Reading a modelled interface: a small helical binder on a DUF4222 domain

The target is a DUF4222 domain-containing protein from Enterobacteriaceae: MFSMNDFPDPGHCYQDDRGVRITVINVEDKRVVFMREGYPYLCMRPLHNFLAKFRKITEEKSNSAARPM
The binder we start from, a 77-residue minibinder: SLLTKEDRAFVAKAERFERKAKAGLVTREDAKEMRRIVERHLEKKDKADPDMPPPVPIAAVDVLRVLMRVEKELANQ

In silico complex, binder last:
């Protein structure tokens, strides 16, 4: 079980070990809904797989307010 | 468009379900069938690339929300 601080945080940016940046939109039915930087389509990943691959990055690295609705 | 032919077939089914739900005509059988359809579609997406899943249509997010609401309503009857 992960801590509540590790739960995906909507509107925040994450990055995997390959440097792929994504923005979390929400969690639906144990799936993380997100958008990849520069990619205009939604993606989904099972929650446990998302938590294993992505780490939250600081808002200071975001150049603009790339906040999903 | 990066959506596959299978994605477009799924979208048509999801949108039909949403119209039926808006009209108040969804039965338990309809909800069970749509649940099975969406889960099968998303399972395929989950398995296609464990590192970076392929894109999903917006209709997948929308239909999950509608399904969860309809399933809750049906369970309360």

Where does this binder sit? It covers a mostly stranded face of the target. Tyr39 and Tyr41 offer aromatic rings, Val33, Leu42 and Met44 form a greasy patch, Glu28 and Asp29 carry negative charge, and Arg31, Arg36 and Arg45 carry positive charge. The binder meets them with its second and third helices, the loop between those helices, and a residue near its start. Every structure here is modelled, and every effect on binding is a computed verdict, taken from how a structure prediction model rated the interface, not a measurement. Each step is compared with the parent, meaning the best design so far.

Take L2M with D46T. Are these substitutions likely to hurt the interaction with the target? In the parent, Leu2, in the opening loop, packs against the target's Tyr39 and Tyr41, while Asp46, on helix 2, pairs its charge with Arg31 and rests on Pro46. No, the predicted interaction stays about the same, and the parent is kept. Met2 still packs on Tyr41, but Thr46 only grazes Pro46. Threonine has no charge to offer Arg31, yet the pair together costs little.

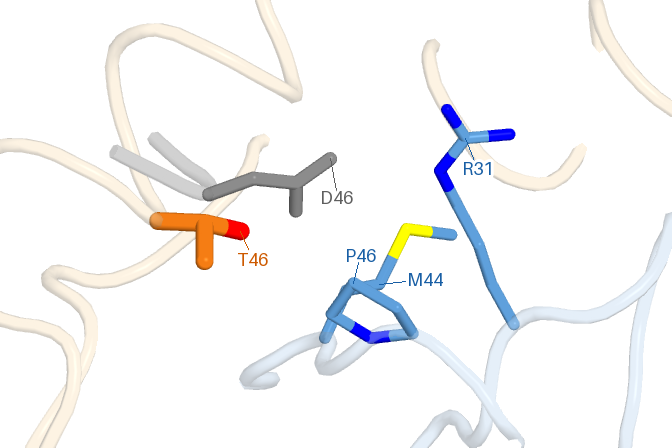
Close-up of D46T beside the target's Arg31, Met44 and Pro46, with the old side chain gray, the new one orange and the target's residues blue. These views use one predicted model apiece and draw its polar contacts as dashes; the text follows the consensus of the predictions, so the two can differ.

Are L2K and L64G harmful or helpful to the complex? Leu2 lies against Tyr39 and Tyr41, and Leu64, on helix 3, lies against Met44. Harmful, by prediction, so the parent stays. The model gives no trustworthy placement for either new residue. Glycine has no side chain to cover Met44, which may be part of the loss, though the two substitutions cannot be separated.

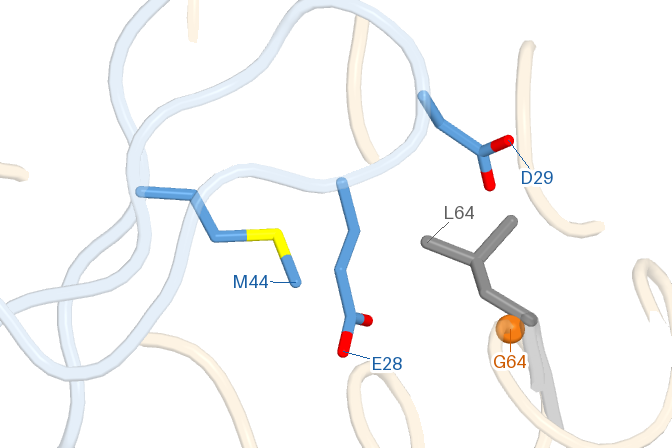
Close-up of L64G, with the target's Glu28, Asp29 and Met44.

Suppose the budget covers only variants that improve binding. Do R35Y and M68L qualify? Arg35, on helix 2, forms a salt bridge with the target's Asp29; Met68, on helix 3, only brushes Glu28. They don't: predicted binding goes down, and the parent is unchanged. The new contacts cannot be read with confidence. Tyrosine carries no positive charge to answer Asp29, a plausible reason for the drop.

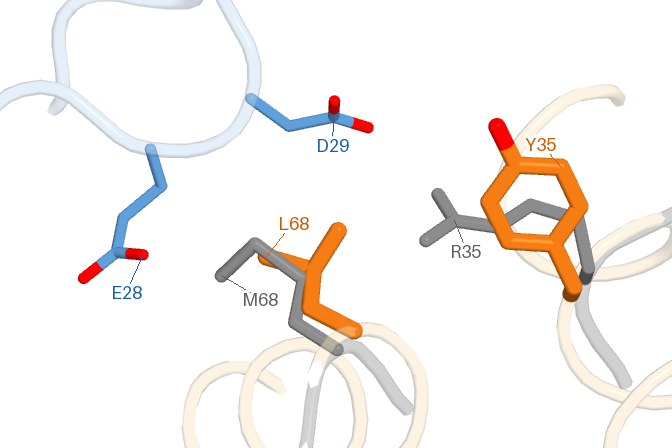
Close-up of R35Y and M68L near the target's Glu28 and Asp29.

If we introduce L2Y, I58Q and A60I together, should we expect the binder to improve? Leu2 touches Tyr39 and Tyr41, Ile58 packs on Leu42 from helix 3, and Ala60, on the same helix, just reaches Met44. Yes, improvement is predicted, and this becomes the new parent. Tyr2 packs on Tyr41, Gln58 keeps its contact with Leu42, and Ile60 now packs on Met44. Isoleucine is larger than alanine, so added greasy contact may help, but no single substitution earns the credit.

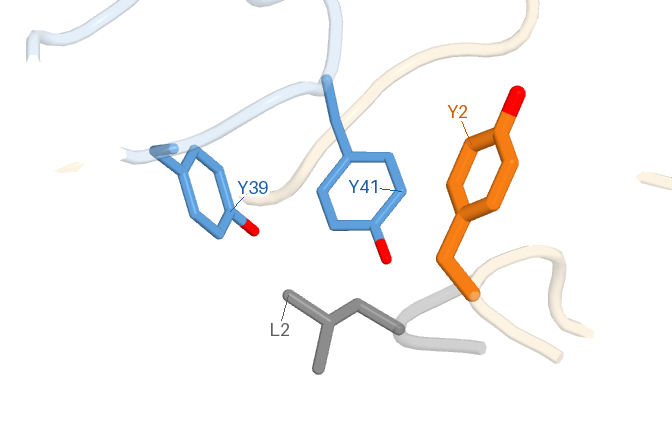
Close-up of L2Y, with the target's Tyr39 and Tyr41.

How would you characterise the outcome of P53Y with R65P? Pro53, in the loop between helices 2 and 3, packs on the target's Arg45. Arg65, on helix 3, forms a salt bridge with Glu28. Improved binding, the model predicts, and the pair is carried forward. Tyr53 hydrogen-bonds to Asp16 and packs on Val20, Phe34, Arg45, Lys53 and Phe54. Pro65 merely grazes Glu28, and nearby loop contacts to Arg45 and Arg36 disappear. A large ring with a polar end probably suits this mixed pocket, and its many contacts may outweigh the lost salt bridge.

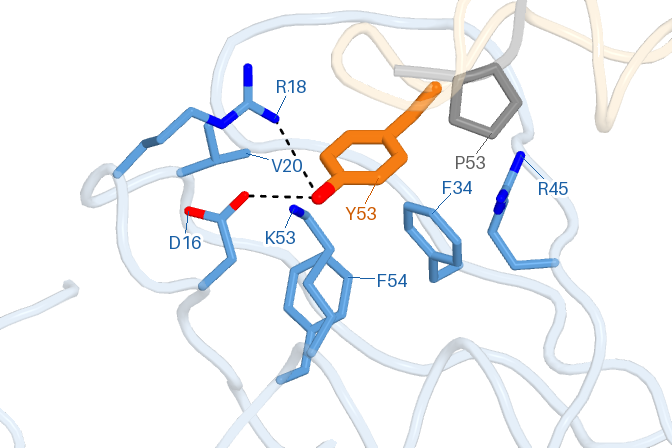
Close-up of P53Y among the target's Asp16, Arg18, Val20, Phe34, Arg45, Lys53 and Phe54.

Now L42M, P54R, P65Y and M68A: is the combination likely to hurt the interaction? Leu42, on helix 2, packs on the target's Arg31 and Met44; loop residue Pro54 skims Cys43; Pro65 skims Glu28; Met68 packs on Asp29. Yes, it is predicted to hurt, and the parent stands. Met42 keeps Arg31 but loses Met44, Arg54 adds little, and Tyr65 gains Glu28. Ala68 hardly reaches Asp29, perhaps because it is so short. Elsewhere, the binder's Asp51 loses its salt bridge with Lys53.

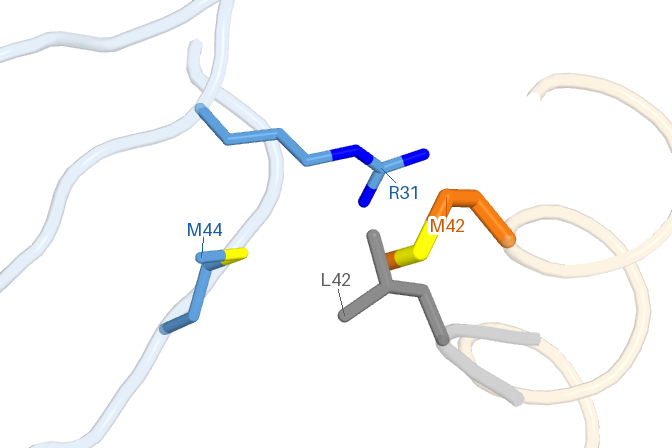
Close-up of L42M, with the target's Arg31 and Met44.

Are D62N and M68Q harmful or helpful? Asp62, on helix 3, has no steady contact with the target, while Met68 packs on Asp29. Harmful, and by a large predicted margin; the parent remains. Gln68 slips to a light touch on Glu28, and the binder's Tyr53 and Val61 lose their packing on Lys53 and Val33. Losing Met68's bulk against Asp29 may contribute, but these contacts don't fully explain so large a fall.

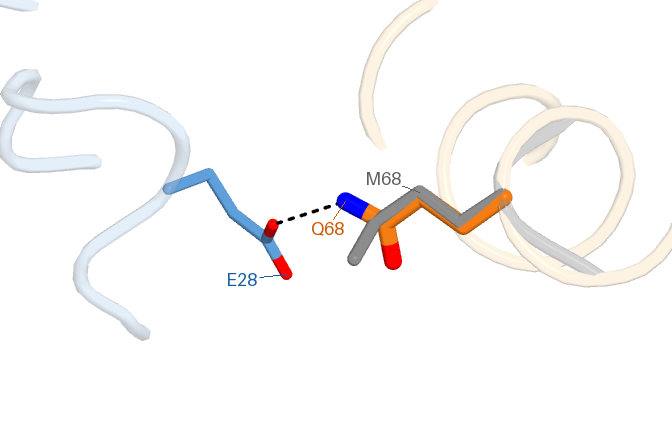
Close-up of M68Q, with the target's Glu28.

With money only for improvements, would you buy E39Y, D51S and L64H? Glu39, on helix 2, sits uneasily near the target's Asp29, like charge facing like. Asp51, in the loop, engages Arg18 and forms a salt bridge with Lys53. Leu64 packs on Glu28, Asp29 and Met44. They don't qualify: predicted binding falls sharply, and the parent holds. None of the new positions can be trusted. Serine has no charge for Lys53, which may matter, but the blame is shared among three substitutions.

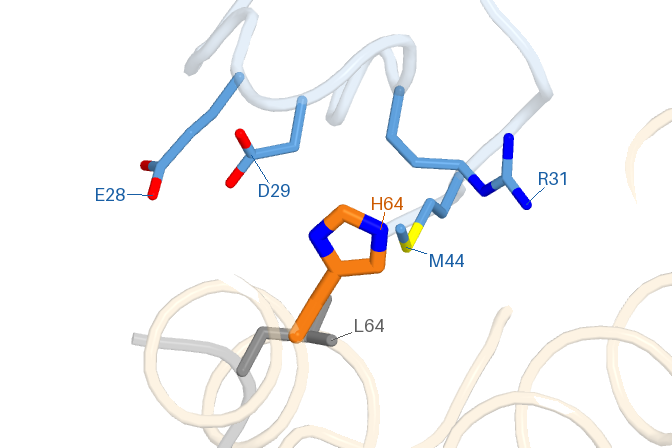
Close-up of L64H, with the target's Glu28, Asp29, Arg31 and Met44.

What if D62N and M68Q return, this time with L42N: should we expect improvement? Leu42 packs on Arg31 and Met44, Met68 on Asp29, and Asp62 on nothing steady. No, no meaningful change is predicted, and the parent stays. Asn42 keeps Arg31 but gives up Met44, while Gln68 now hydrogen-bonds to Asp29 and packs on it. Only L42N separates this variant from the earlier pair that fell so far, so in that setting it appears to rescue the design. A small polar side chain seems tolerable beside Arg31.

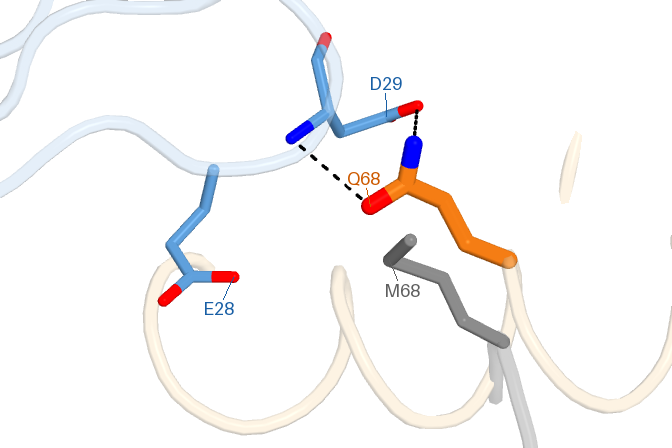
Close-up of M68Q, with the target's Glu28 and Asp29.

Characterise the outcome of Y2V with L42Q. Tyr2 packs on the target's Tyr41, and Leu42 on Arg31 and Met44. Impaired binding, heavily so by prediction, and the parent is kept. The model commits to no placement for either residue. Valine is smaller than the tyrosine, leucine or methionine seen earlier at position 2, so it may cover Tyr41 less well; the share owed to Gln42 is unknown.

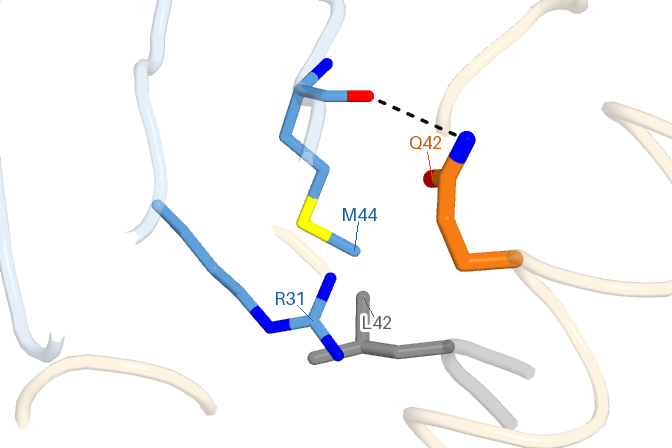
Close-up of L42Q, with the target's Arg31 and Met44.

Would V56I and P65Q hurt the interaction? Val56, in the loop, shares a backbone-to-backbone hydrogen bond with the target's Leu42 and packs on Leu42, Cys43 and Met44. Pro65 barely meets Glu28. Yes, a large loss is predicted, and the parent survives. The new contacts are unresolved. Isoleucine is only slightly larger than valine, but it may crowd a snug site.

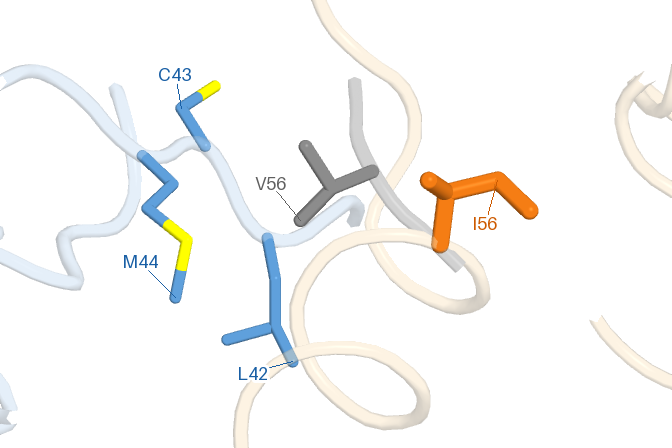
Close-up of V56I, with the target's Leu42, Cys43 and Met44.

L42Y and L64R: harmful or helpful? Leu42 covers Arg31 and Met44; Leu64 covers Glu28, Asp29 and Met44. An arginine near two acids sounds attractive. Yet the prediction is harmful, strongly so, and the parent stays put. No reliable new contacts emerge. A charged side chain is a poor match for greasy Met44, which may cancel any attraction to the acids.

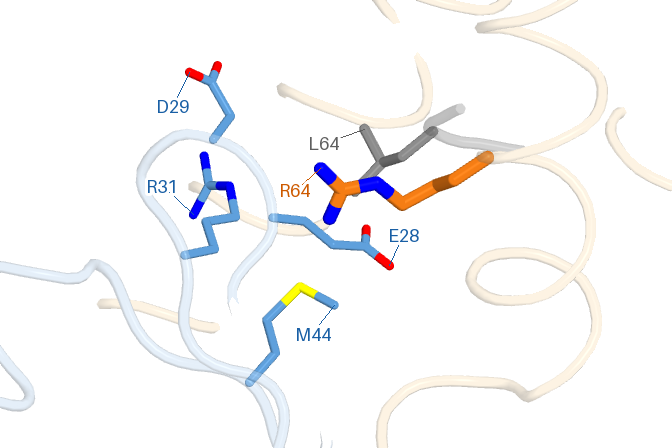
Close-up of L64R, with the target's Glu28, Asp29, Arg31 and Met44.

Do K32R, L42N, I60A and M68Q qualify for that improvements-only budget? Lys32, on helix 2, has no steady target contact. Leu42 packs on Arg31 and Met44, Ile60 on Met44, and Met68 on Asp29. They qualify: predicted binding rises by a large margin, and this is the new parent. Asn42 retains Arg31, Ala60 falls back to a light touch on Met44, and Gln68 hydrogen-bonds to Asp29. The binder's Tyr53 also packs on Asp16. Polar Gln68 suits charged Asp29, but the contacts don't explain the full gain, nor which substitution drives it.

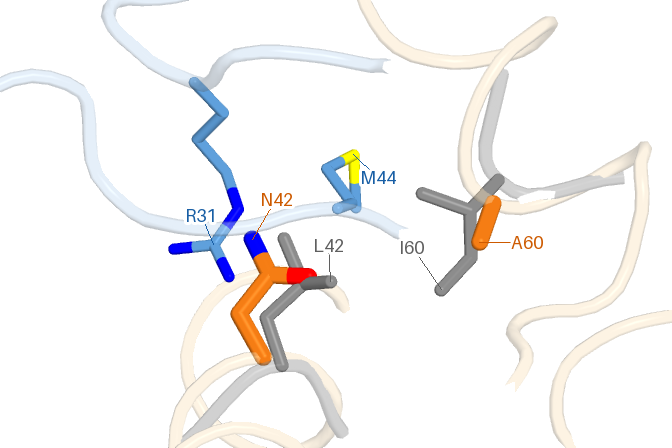
Close-up of L42N and I60A, with the target's Arg31 and Met44.

If we introduce K20L and Q58R, should the binder improve? Lys20, on helix 1, touches nothing steadily, and Gln58 only brushes the target's Leu42. No, a steep decline is predicted, and the parent remains. The new side chains have no dependable placement. With so little contact beforehand, the interface offers no clear reason.

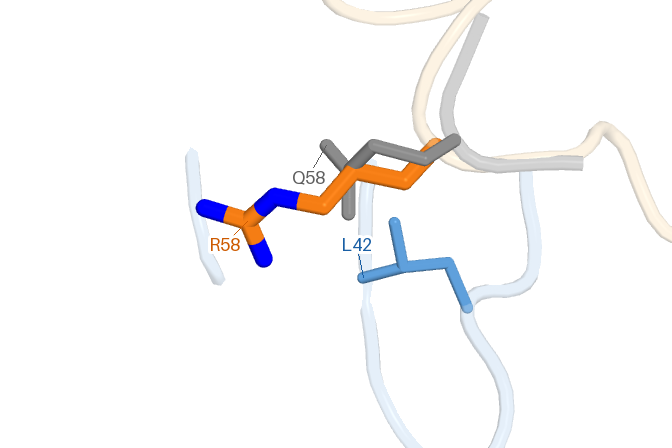
Close-up of Q58R, with the target's Leu42.

Characterise R35K, K45Q, V56D and Q68K. Arg35 forms a salt bridge with Asp29, Lys45 on helix 2 skims the target's Arg45, Val56 packs on Leu42, Cys43 and Met44, and Gln68 hydrogen-bonds to Asp29. Impaired binding, with a large predicted loss; the parent is unchanged. The replacements cannot be placed confidently. A charged aspartate among greasy neighbours is a likely contributor, though four substitutions arrive together.

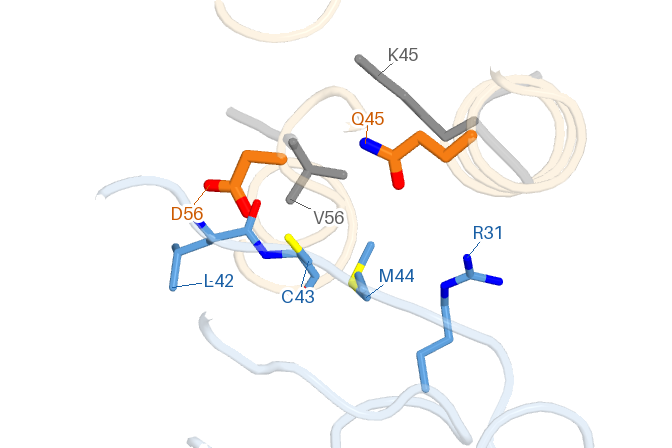
Close-up of V56D and K45Q, with the target's Arg31, Leu42, Cys43 and Met44.

Finally, are N42Q and D46I likely to hurt? Asn42 packs on Arg31. Asp46 forms a salt bridge with Arg31, bonds through its backbone to Arg45 and rests on Pro46. Yes, badly, according to the prediction, and the parent stands. Gln42 gains a hydrogen bond to the backbone of Met44 and packs on Met44 and Pro46; Ile46 packs on Arg45 and Pro46 but loses both of Asp46's bonds. Arg35 also ends up near Arg31, like charge near like. That repulsion may add to the harm, since losing the salt bridge in D46T cost little.

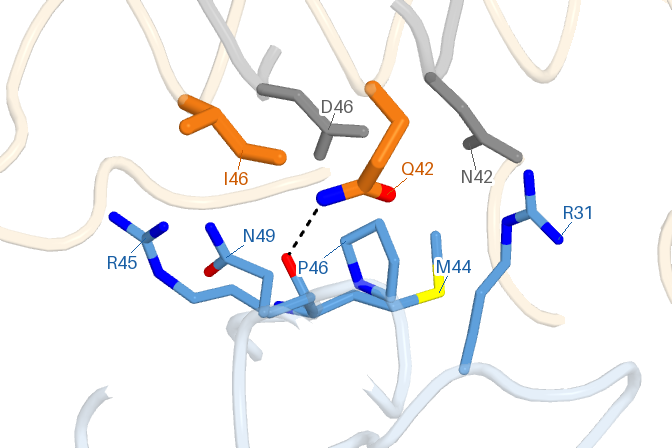
Close-up of N42Q and D46I, with the target's Arg31, Met44, Arg45, Pro46 and Asn49.

The best design is therefore the parent that entered that last comparison, predicted to be far better than the start: SYLTKEDRAFVAKAERFERKAKAGLVTREDAREMRRIVERHNEKKDKADPDMYPPVPQAAVDVLPVLQRVEKELANQ

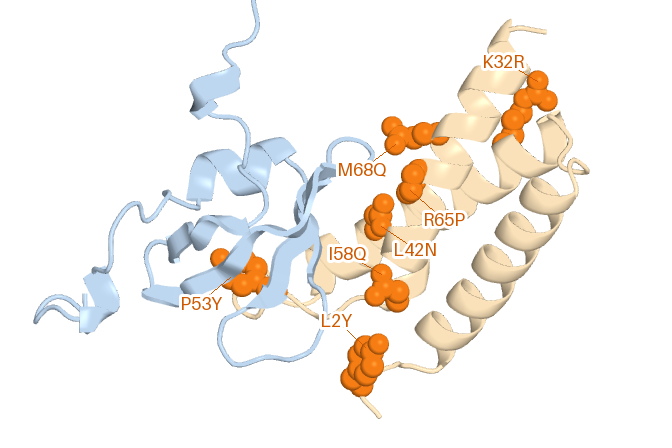
The whole final complex, with the target pale blue, the binder pale orange and the side chains that differ from the start shown as orange spheres.

So what does this target want from a binder? The predictions favor a large aromatic with a polar end at position 53, where Tyr53 fills the pocket around Asp16, Val20, Phe34 and Phe54. They favor a compact greasy residue at 56, where valine outlasts both isoleucine and aspartate, and leucine at 64, where glycine, histidine and arginine all appear in losing combinations. At 35, arginine facing Asp29 is the safe choice; tyrosine and lysine both come with losses.

Position 42 accepts small, polar asparagine beside Arg31, while methionine, glutamine and tyrosine appear only in losing sets. Glutamine at 68 can serve Asp29, but it depends on its company: it fails with Leu42 and holds up with Asn42. At position 2, tyrosine against Tyr41 does well, and valine or lysine is best avoided. Aspartate at 46 and 51 offers charge to the target's basic residues, though threonine at 46 is tolerated in one pairing.

Some doubt remains. Position 60 gains with isoleucine and later gains again with alanine, so its packing on Met44 is not essential. Most substitutions came in groups, so these are leanings to test one at a time, not rules.